The target was a bacterial L-2-amino-thiazoline-4-carboxylic acid hydrolase.

Target sequence: MIKNEASDRGQHIKDLRDAIEHRATWFYYLVQEAKKRGLDYDFASDAITACGCFHGDSKYTKTDDLKAFAPEFVSDNVCNIFEMDTEVTDDEFNITFHYCPLVAAWKKLTDDEEEIAKLCDIAMDGDRGICSTFPDFEFELGKTIAKGDPICEVCFRKKQK

Starting nanobody, numbered sequentially along the chain: DVQLVESGGGLVQPGGSLRLSCAASGRTDSIHRMGWFRQAPGKEREFIGAIDVAKNIKYYALSEKGRFTISRDNSKNTLYLQMNSLRPEDTAVYYCAAQLARELITLENVDYWGQGTLVTVSS

Predicted complex (target, then binder):
Amino acid sequence: MIKNEASDRGQHIKDLRDAIEHRATWFYYLVQEAKKRGLDYDFASDAITACGCFHGDSKYTKTDDLKAFAPEFVSDNVCNIFEMDTEVTDDEFNITFHYCPLVAAWKKLTDDEEEIAKLCDIAMDGDRGICSTFPDFEFELGKTIAKGDPICEVCFRKKQK
Amino acid sequence: DVQLVESGGGLVQPGGSLRLSCAASGRTDSIHRMGWFRQAPGKEREFIGAIDVAKNIKYYALSEKGRFTISRDNSKNTLYLQMNSLRPEDTAVYYCAAQLARELITLENVDYWGQGTLVTVSS
């Protein structure tokens, strides 16, 4: 059973969460229309990966240092939107999310929790795409709110040579 | 101009705990990161961990992950270091550090240091 309760972080964060919910709603209905046309989820995964690669190349300074990457990836707003706790070492950059506005939007649209979990995994292709533009990093998704876990766990790791 | 004052050091037995505090005063709105370093007798000063003031990102040296926790009280401009499971090799002078620039925190780019607080771990 999915649990996803927001804390109050003020009106600015509420407005940003609303914008993210709008994006999540578009994603949901695009997927529903694709299913009517006989497509599986691959088109969405490919598109969101491409979006991630675009942002990886345009939004972030290239580095092999997780401690340099972390403060660019976790902006002030993003930290509050997703209610993040973040820990960084030379080897790992670990983010714990306590709220997800994407899941909040999908819960308004469907009772199919398996589909919500699938949509969440596809949405993470954005972060996988960003990570793929950093040759020295690898991405790992752990627990997710969408799967009924109490948190989401996202990790960027330094590759071993 | 920033001033940093550490407190909370002292004598503790192995396996014990201490919480260090660092009160920041002066032009604190210009601080980008605050952190902790330590210097054992005869050793080089070493990084323990730091926190971004605005972004709630905590950075830790690999060796200290799990035993030491950094936190900050925004309302008091106070940085904390909670140290658990203390060992004799943790004996050192512990320094609070503040950085104004956005670069990675290193010994060479710390802008302000506290005077230090001594932690002694012995039976």

All structures and effects came from computational prediction, without any laboratory measurement.

## Step 1: Positions 57 and 58

The edits p.Ile57His and p.Lys58Leu changed the binder's CDR2 loop, where Ile57 rested against target Pro71, Val74 and Thr86, and Lys58 shared backbone hydrogen bonds with target Thr86 and Val88. Due to these edits, the predicted interaction was severely undermined, and the starting design remained the parent sequence. The variant could not be placed reliably. A polar imidazole may have suited this largely nonpolar patch poorly, although neither edit was tested alone.

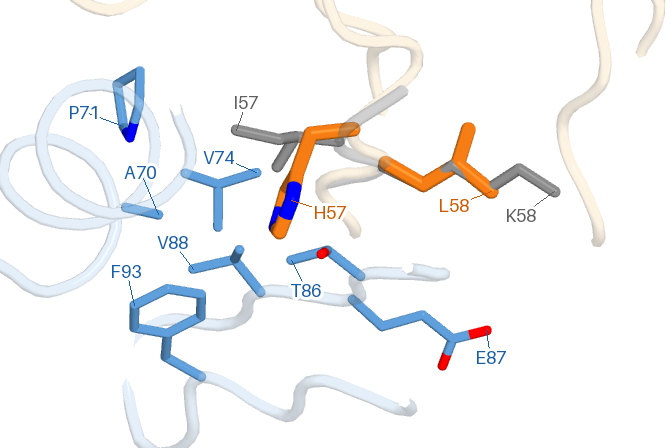
The edits p.Ile57His and p.Lys58Leu are overlaid on the parent pose, with old side chains gray, new ones orange and target residues, including Pro71, Val74 and Thr86, blue. Here and below, any dashes link polar atoms that lie close in one sampled model; the description keeps to bonds found in a majority of the models.

## Step 2: Positions 56 and 59

This step combined p.Asn56Ile and p.Tyr59Glu. Binder Asn56 had hydrogen-bonded to target Asp85 and the Met84 backbone, while binder Tyr59 lay against target Lys67 and Val88. The parent sequence was predicted to be by far the better binder and was kept. No dependable pose emerged. Losing the amide, the aromatic ring or both could have been responsible.

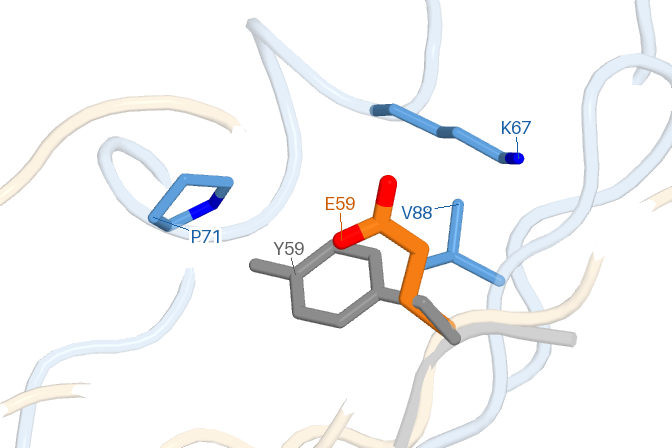
The edit p.Tyr59Glu is shown with target Lys67, Pro71 and Val88.

## Step 3: Positions 55 and 99

Next came p.Lys55Arg in CDR2 and p.Gln99Leu in CDR3. Binder Lys55 had touched target Pro71 and Asp76 and hydrogen-bonded to the Pro71 backbone, whereas binder Gln99 had no persistent contact. Predicted affinity following these edits turned out higher, and both entered the parent sequence.

Arg55 kept the lysine's contacts and added a salt bridge to target Asp76, a hydrogen bond to the Val74 backbone and packing against Ser75. Leu99 did not engage the target. Elsewhere, binder Arg102 gained a salt bridge to Asp76, and binder Lys65 lost its bridge to target Glu92. Better charge pairing around Asp76 plausibly helped, but the gain could not be assigned to either edit.

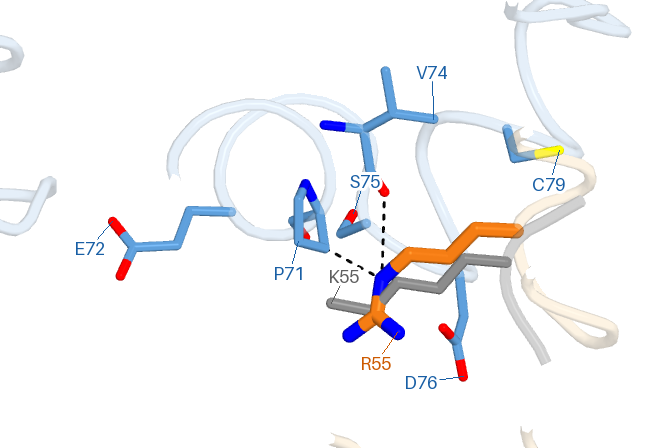
The edit p.Lys55Arg is shown with target Pro71, Val74, Ser75 and Asp76.

## Step 4: Position 57

The single edit p.Ile57Thr replaced a side chain nestled among target Ala70, Pro71, Val74 and Thr86. Due to this edit, the modelled interaction was greatly weakened, and isoleucine was retained. The binder's placement became uncertain. Threonine is branched like isoleucine but shorter and more polar, suggesting that the site needed hydrophobic bulk.

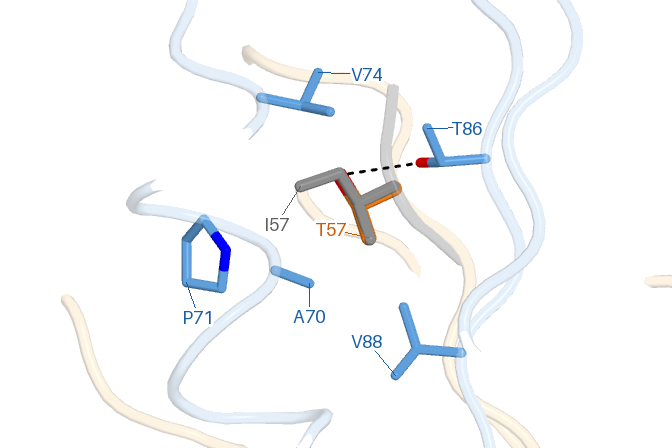
The edit p.Ile57Thr is shown among target Ala70, Pro71, Val74 and Thr86.

## Step 5: Positions 54 and 57

Here p.Ala54Thr accompanied p.Ile57Asn. Binder Ala54 had only grazed target Asp76, while Ile57 occupied the patch around target Pro71 and Val74. Had these edits gone ahead, predicted binding would have fallen far below that of the parent sequence. No credible complex was obtained. Another polar residue at position 57 was the likely cause, though Thr54 may have contributed.

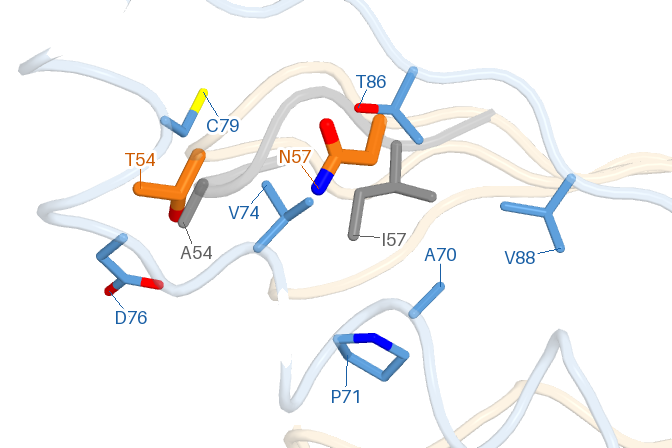
The edits p.Ala54Thr and p.Ile57Asn are overlaid on the parent pose near target Pro71, Val74, Asp76 and Thr86.

## Step 6: Positions 55 and 59

The edits p.Arg55Val and p.Tyr59Asn replaced the arginine that reached target Pro71, Val74, Ser75 and Asp76 and the tyrosine that covered target Lys67 and Val88. Computed affinity turned out much lower, and both were dropped. The pose was too uncertain for contacts to be read. The shorter side chains may have failed to span their sites, but their effects were not separated.

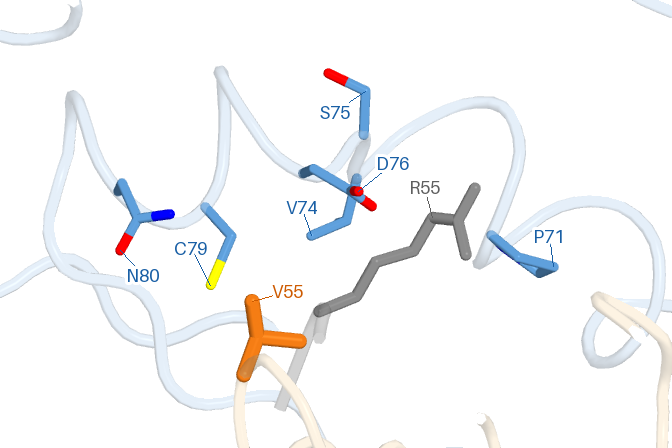
The edit p.Arg55Val is overlaid on the parent pose beside target Pro71, Val74, Ser75 and Asp76.

## Step 7: Position 52

The edit p.Asp52Thr altered a CDR2 residue in marginal contact with target Pro71. Due to this edit, the predicted interaction was strongly undermined, and the parent sequence stood. The variant had no reliable pose, and so faint an original contact did not explain the loss. The aspartate may instead have supported the loop's shape.

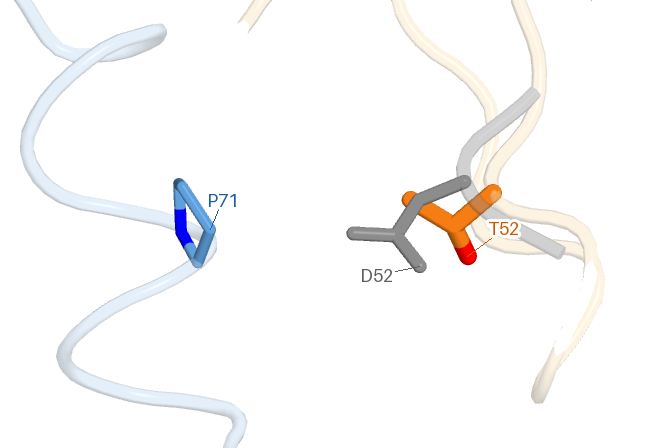
The edit p.Asp52Thr is overlaid on the parent pose next to target Pro71.

## Step 8: Position 53

The edit p.Val53Ile enlarged a CDR2 residue that had no lasting contact with the target. With it in place, the parent sequence was outperformed in predicted binding, so the edit was carried forward. Ile53 also stayed off the target, but the salt bridge between binder Lys65 and target Glu92 returned. The benefit was presumably indirect, perhaps through fuller packing within the nanobody.

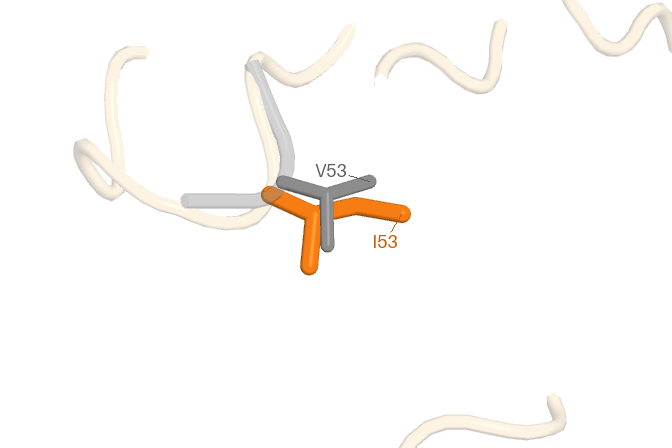
The edit p.Val53Ile is shown with no target residue close enough to draw.

## Step 9: Position 55

The edit p.Arg55Ser removed the guanidinium-bearing side chain from a residue that paired with target Asp76 and hydrogen-bonded to the Pro71 and Val74 backbones. Predicted affinity turned out essentially unchanged, and the parent sequence kept arginine.

Ser55 only brushed target Val74, Ser75, Asp76 and Cys79, and binder Asn56 lost its hydrogen bonds to the backbones of target Met84 and Thr86. Meanwhile, binder Ala54 settled against target Asp76, and binder Leu104 against target Ala68. Either this packing compensated, or the arginine mattered less than its contacts implied.

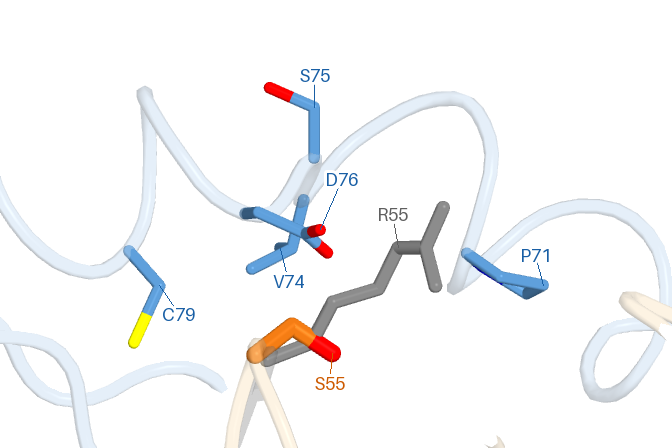
The edit p.Arg55Ser is shown with target Val74, Ser75, Asp76 and Cys79.

## Step 10: Positions 33 and 101

This step paired p.Arg33Ser in CDR1 with p.Ala101Pro in CDR3. Neither original residue touched the target consistently. Due to these edits, the modelled interaction was reinforced, and both joined the parent sequence. The new residues made no stable target contacts either, so the interface offered no explanation. Proline might have stiffened CDR3 beside binder Arg102, or serine might have relieved crowding.

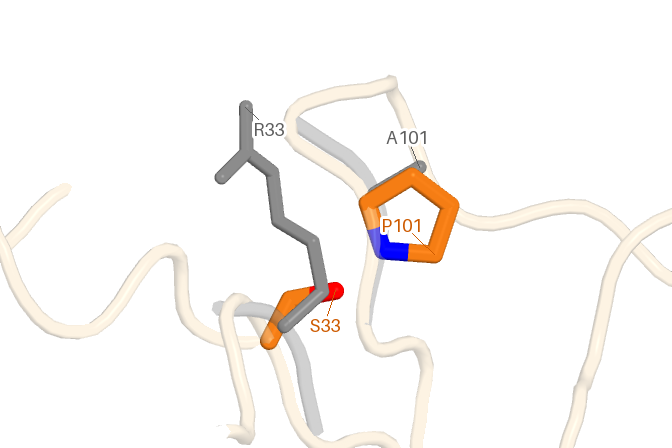
The edits p.Arg33Ser and p.Ala101Pro are shown with no target residue within drawing range.

## Step 11: Positions 54 and 59

The edits were p.Ala54Phe and p.Tyr59Asp. Binder Ala54 had lightly touched target Asp76 and Cys79, and Tyr59 had leaned on target Lys67 and Val88. The parent sequence was expected to be much the better binder and was retained.

Phe54 remained peripheral. Asp59 kept both neighbours and formed a salt bridge with Lys67. Binder Tyr60 gained a backbone hydrogen bond to that lysine and binder Leu104 reached target Pro71, while binder Arg55 lost its hydrogen bond to target Val74. A new charge pair may have been a poor substitute for broad aromatic packing, although the bulk of Phe54 could also have hurt.

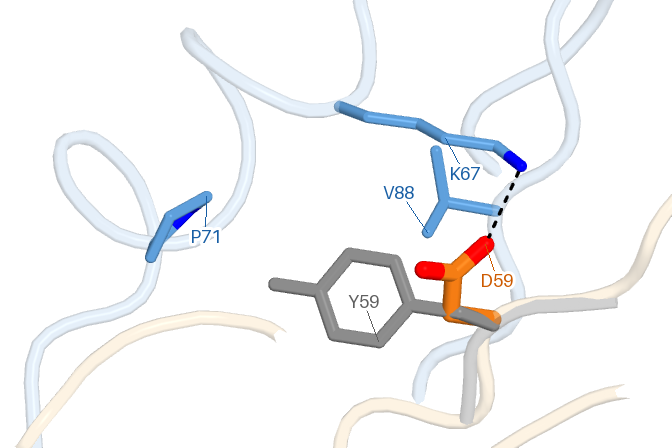
The edit p.Tyr59Asp is shown with target Lys67, Pro71 and Val88.

## Step 12: Positions 55 and 102

The edits p.Arg55Lys and p.Arg102Thr replaced the binder arginines that formed salt bridges with target Asp76. Computed affinity following these edits turned out lower, and neither was kept. Lys55 preserved the salt bridge and the hydrogen bonds to target Pro71 and Val74, but no longer packed against Ser75 or Asp76. Thr102 lost touch with the target. Since position 55 had tolerated serine, the loss of Arg102 seemed the likelier cause, though it was not isolated.

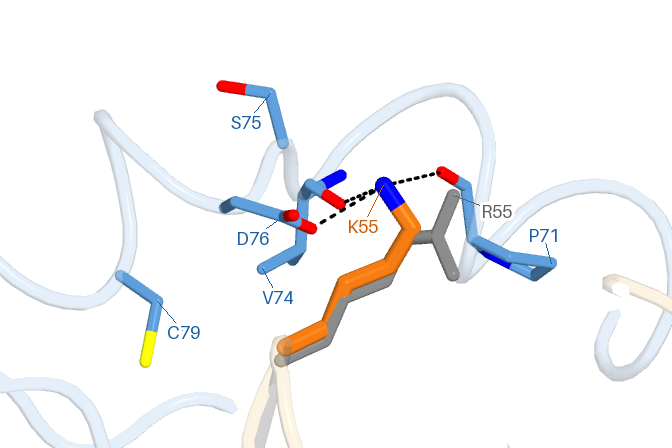
The edit p.Arg55Lys is shown with target Pro71, Val74, Ser75 and Asp76.

## Step 13: Positions 54 and 57

Here p.Ala54Asn, at the fringe of target Asp76 and Cys79, was combined with p.Ile57Val, where isoleucine met target Ala70, Pro71, Val74 and Thr86. Due to this pair, the predicted interaction was sharply weakened, and the parent sequence was unchanged.

Val57 no longer reached Ala70 or Pro71, Asn54 only skimmed Cys79, and binder Arg55 gained contact with that cysteine. Binder Asn56 lost its hydrogen bond to target Met84. Valine was probably too short despite being hydrophobic, although an effect of Asn54 could not be excluded.

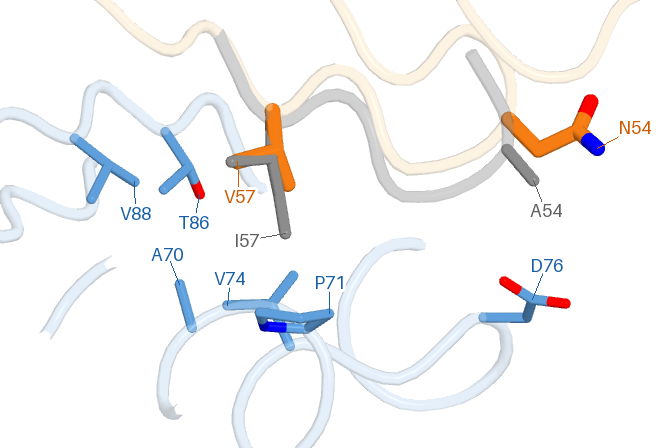
The edits p.Ala54Asn and p.Ile57Val are shown with target Ala70, Pro71, Val74, Asp76 and Thr86.

## Step 14: Positions 58 and 59

The edits p.Lys58Tyr and p.Tyr59Val changed a residue whose backbone paired with target Thr86 and Val88, and its neighbour lying on target Lys67 and Val88. Had they gone ahead, predicted binding would have been far weaker than that of the parent sequence. Tyr58 preserved the backbone pairing, but Val59 touched only Lys67. Lost coverage of Val88 was a plausible cause, with the effect of Tyr58 unresolved.

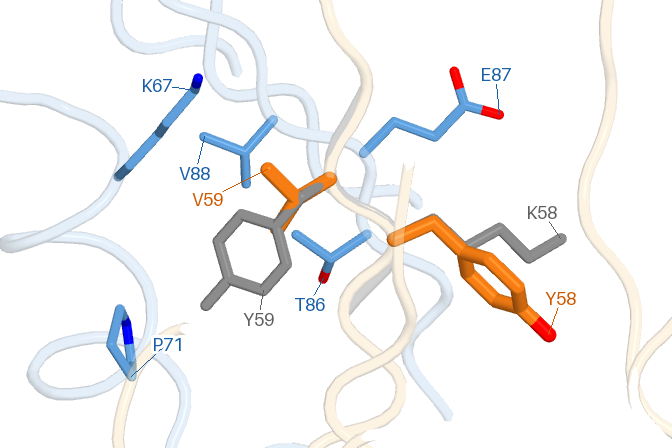
The edits p.Lys58Tyr and p.Tyr59Val are shown with target Lys67, Thr86, Glu87 and Val88.

## Step 15: Positions 54 and 56

This step combined p.Ala54Val and p.Asn56Asp. Binder Ala54 had bordered target Asp76 and Cys79, and Asn56 had hydrogen-bonded to target Met84, Asp85 and Thr86. Predicted affinity turned out far lower, and both edits were discarded. No trustworthy pose was found. Aspartate lacks asparagine's side-chain hydrogen bond donor and may have been repelled by Asp85, though Val54 could have shared the blame.

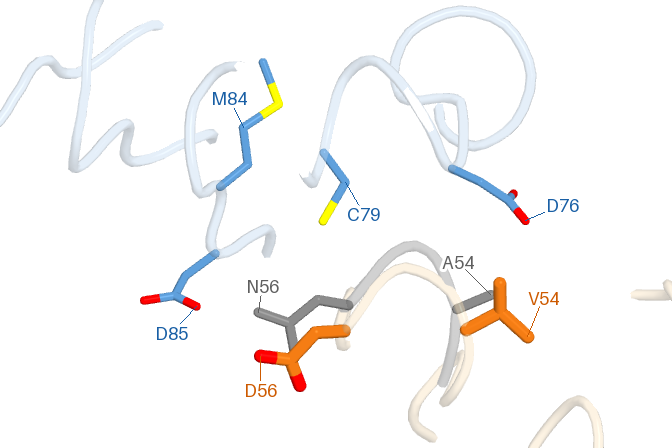
The edits p.Ala54Val and p.Asn56Asp are overlaid on the parent pose near target Asp76, Cys79, Met84 and Asp85.

## Final design and target preferences

The best-ranked design carried p.Arg33Ser, p.Val53Ile, p.Lys55Arg, p.Gln99Leu and p.Ala101Pro, and was predicted to bind far better than the starting nanobody, with a confidently modelled interface.

Final sequence: DVQLVESGGGLVQPGGSLRLSCAASGRTDSIHSMGWFRQAPGKEREFIGAIDIARNIKYYALSEKGRFTISRDNSKNTLYLQMNSLRPEDTAVYYCAALLPRELITLENVDYWGQGTLVTVSS

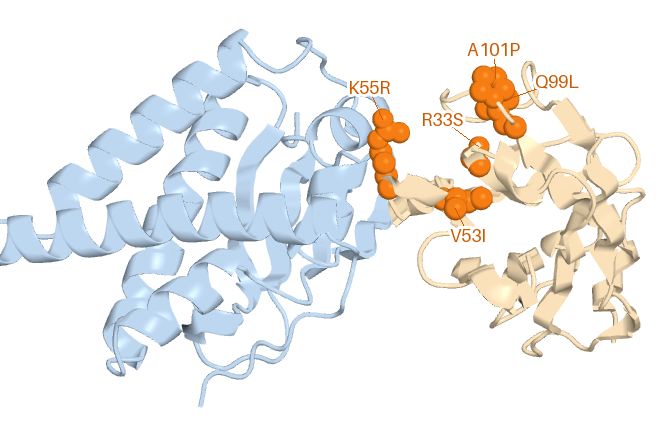
The final complex is shown with the target pale blue, the binder pale orange and side chains that differ from the start as orange spheres.

The predictions favored a binder whose backbone at positions 56, 58 and 60 paired with the target strand at Thr86 and Val88. Along this stretch they favored a neutral amide at 56 beside target Met84 and Asp85, a full-length hydrophobic isoleucine at 57 against Ala70, Pro71 and Val74, and an aromatic tyrosine at 59 over Lys67 and Val88. Of these, only position 57 was tested alone.

Around that core, the preferred designs set binder Arg55 and Arg102 against target Asp76, and binder Lys65 against target Glu92, although serine was tolerated at 55. They also kept Asp52 and Ile53 in the binder, together with the Ser33 and Pro101 pair, all with little or no target contact. The predictions argued against polar or shorter residues at 57, threonine at 52 and, on the evidence of paired edits, replacing Asn56, Tyr59 or Arg102.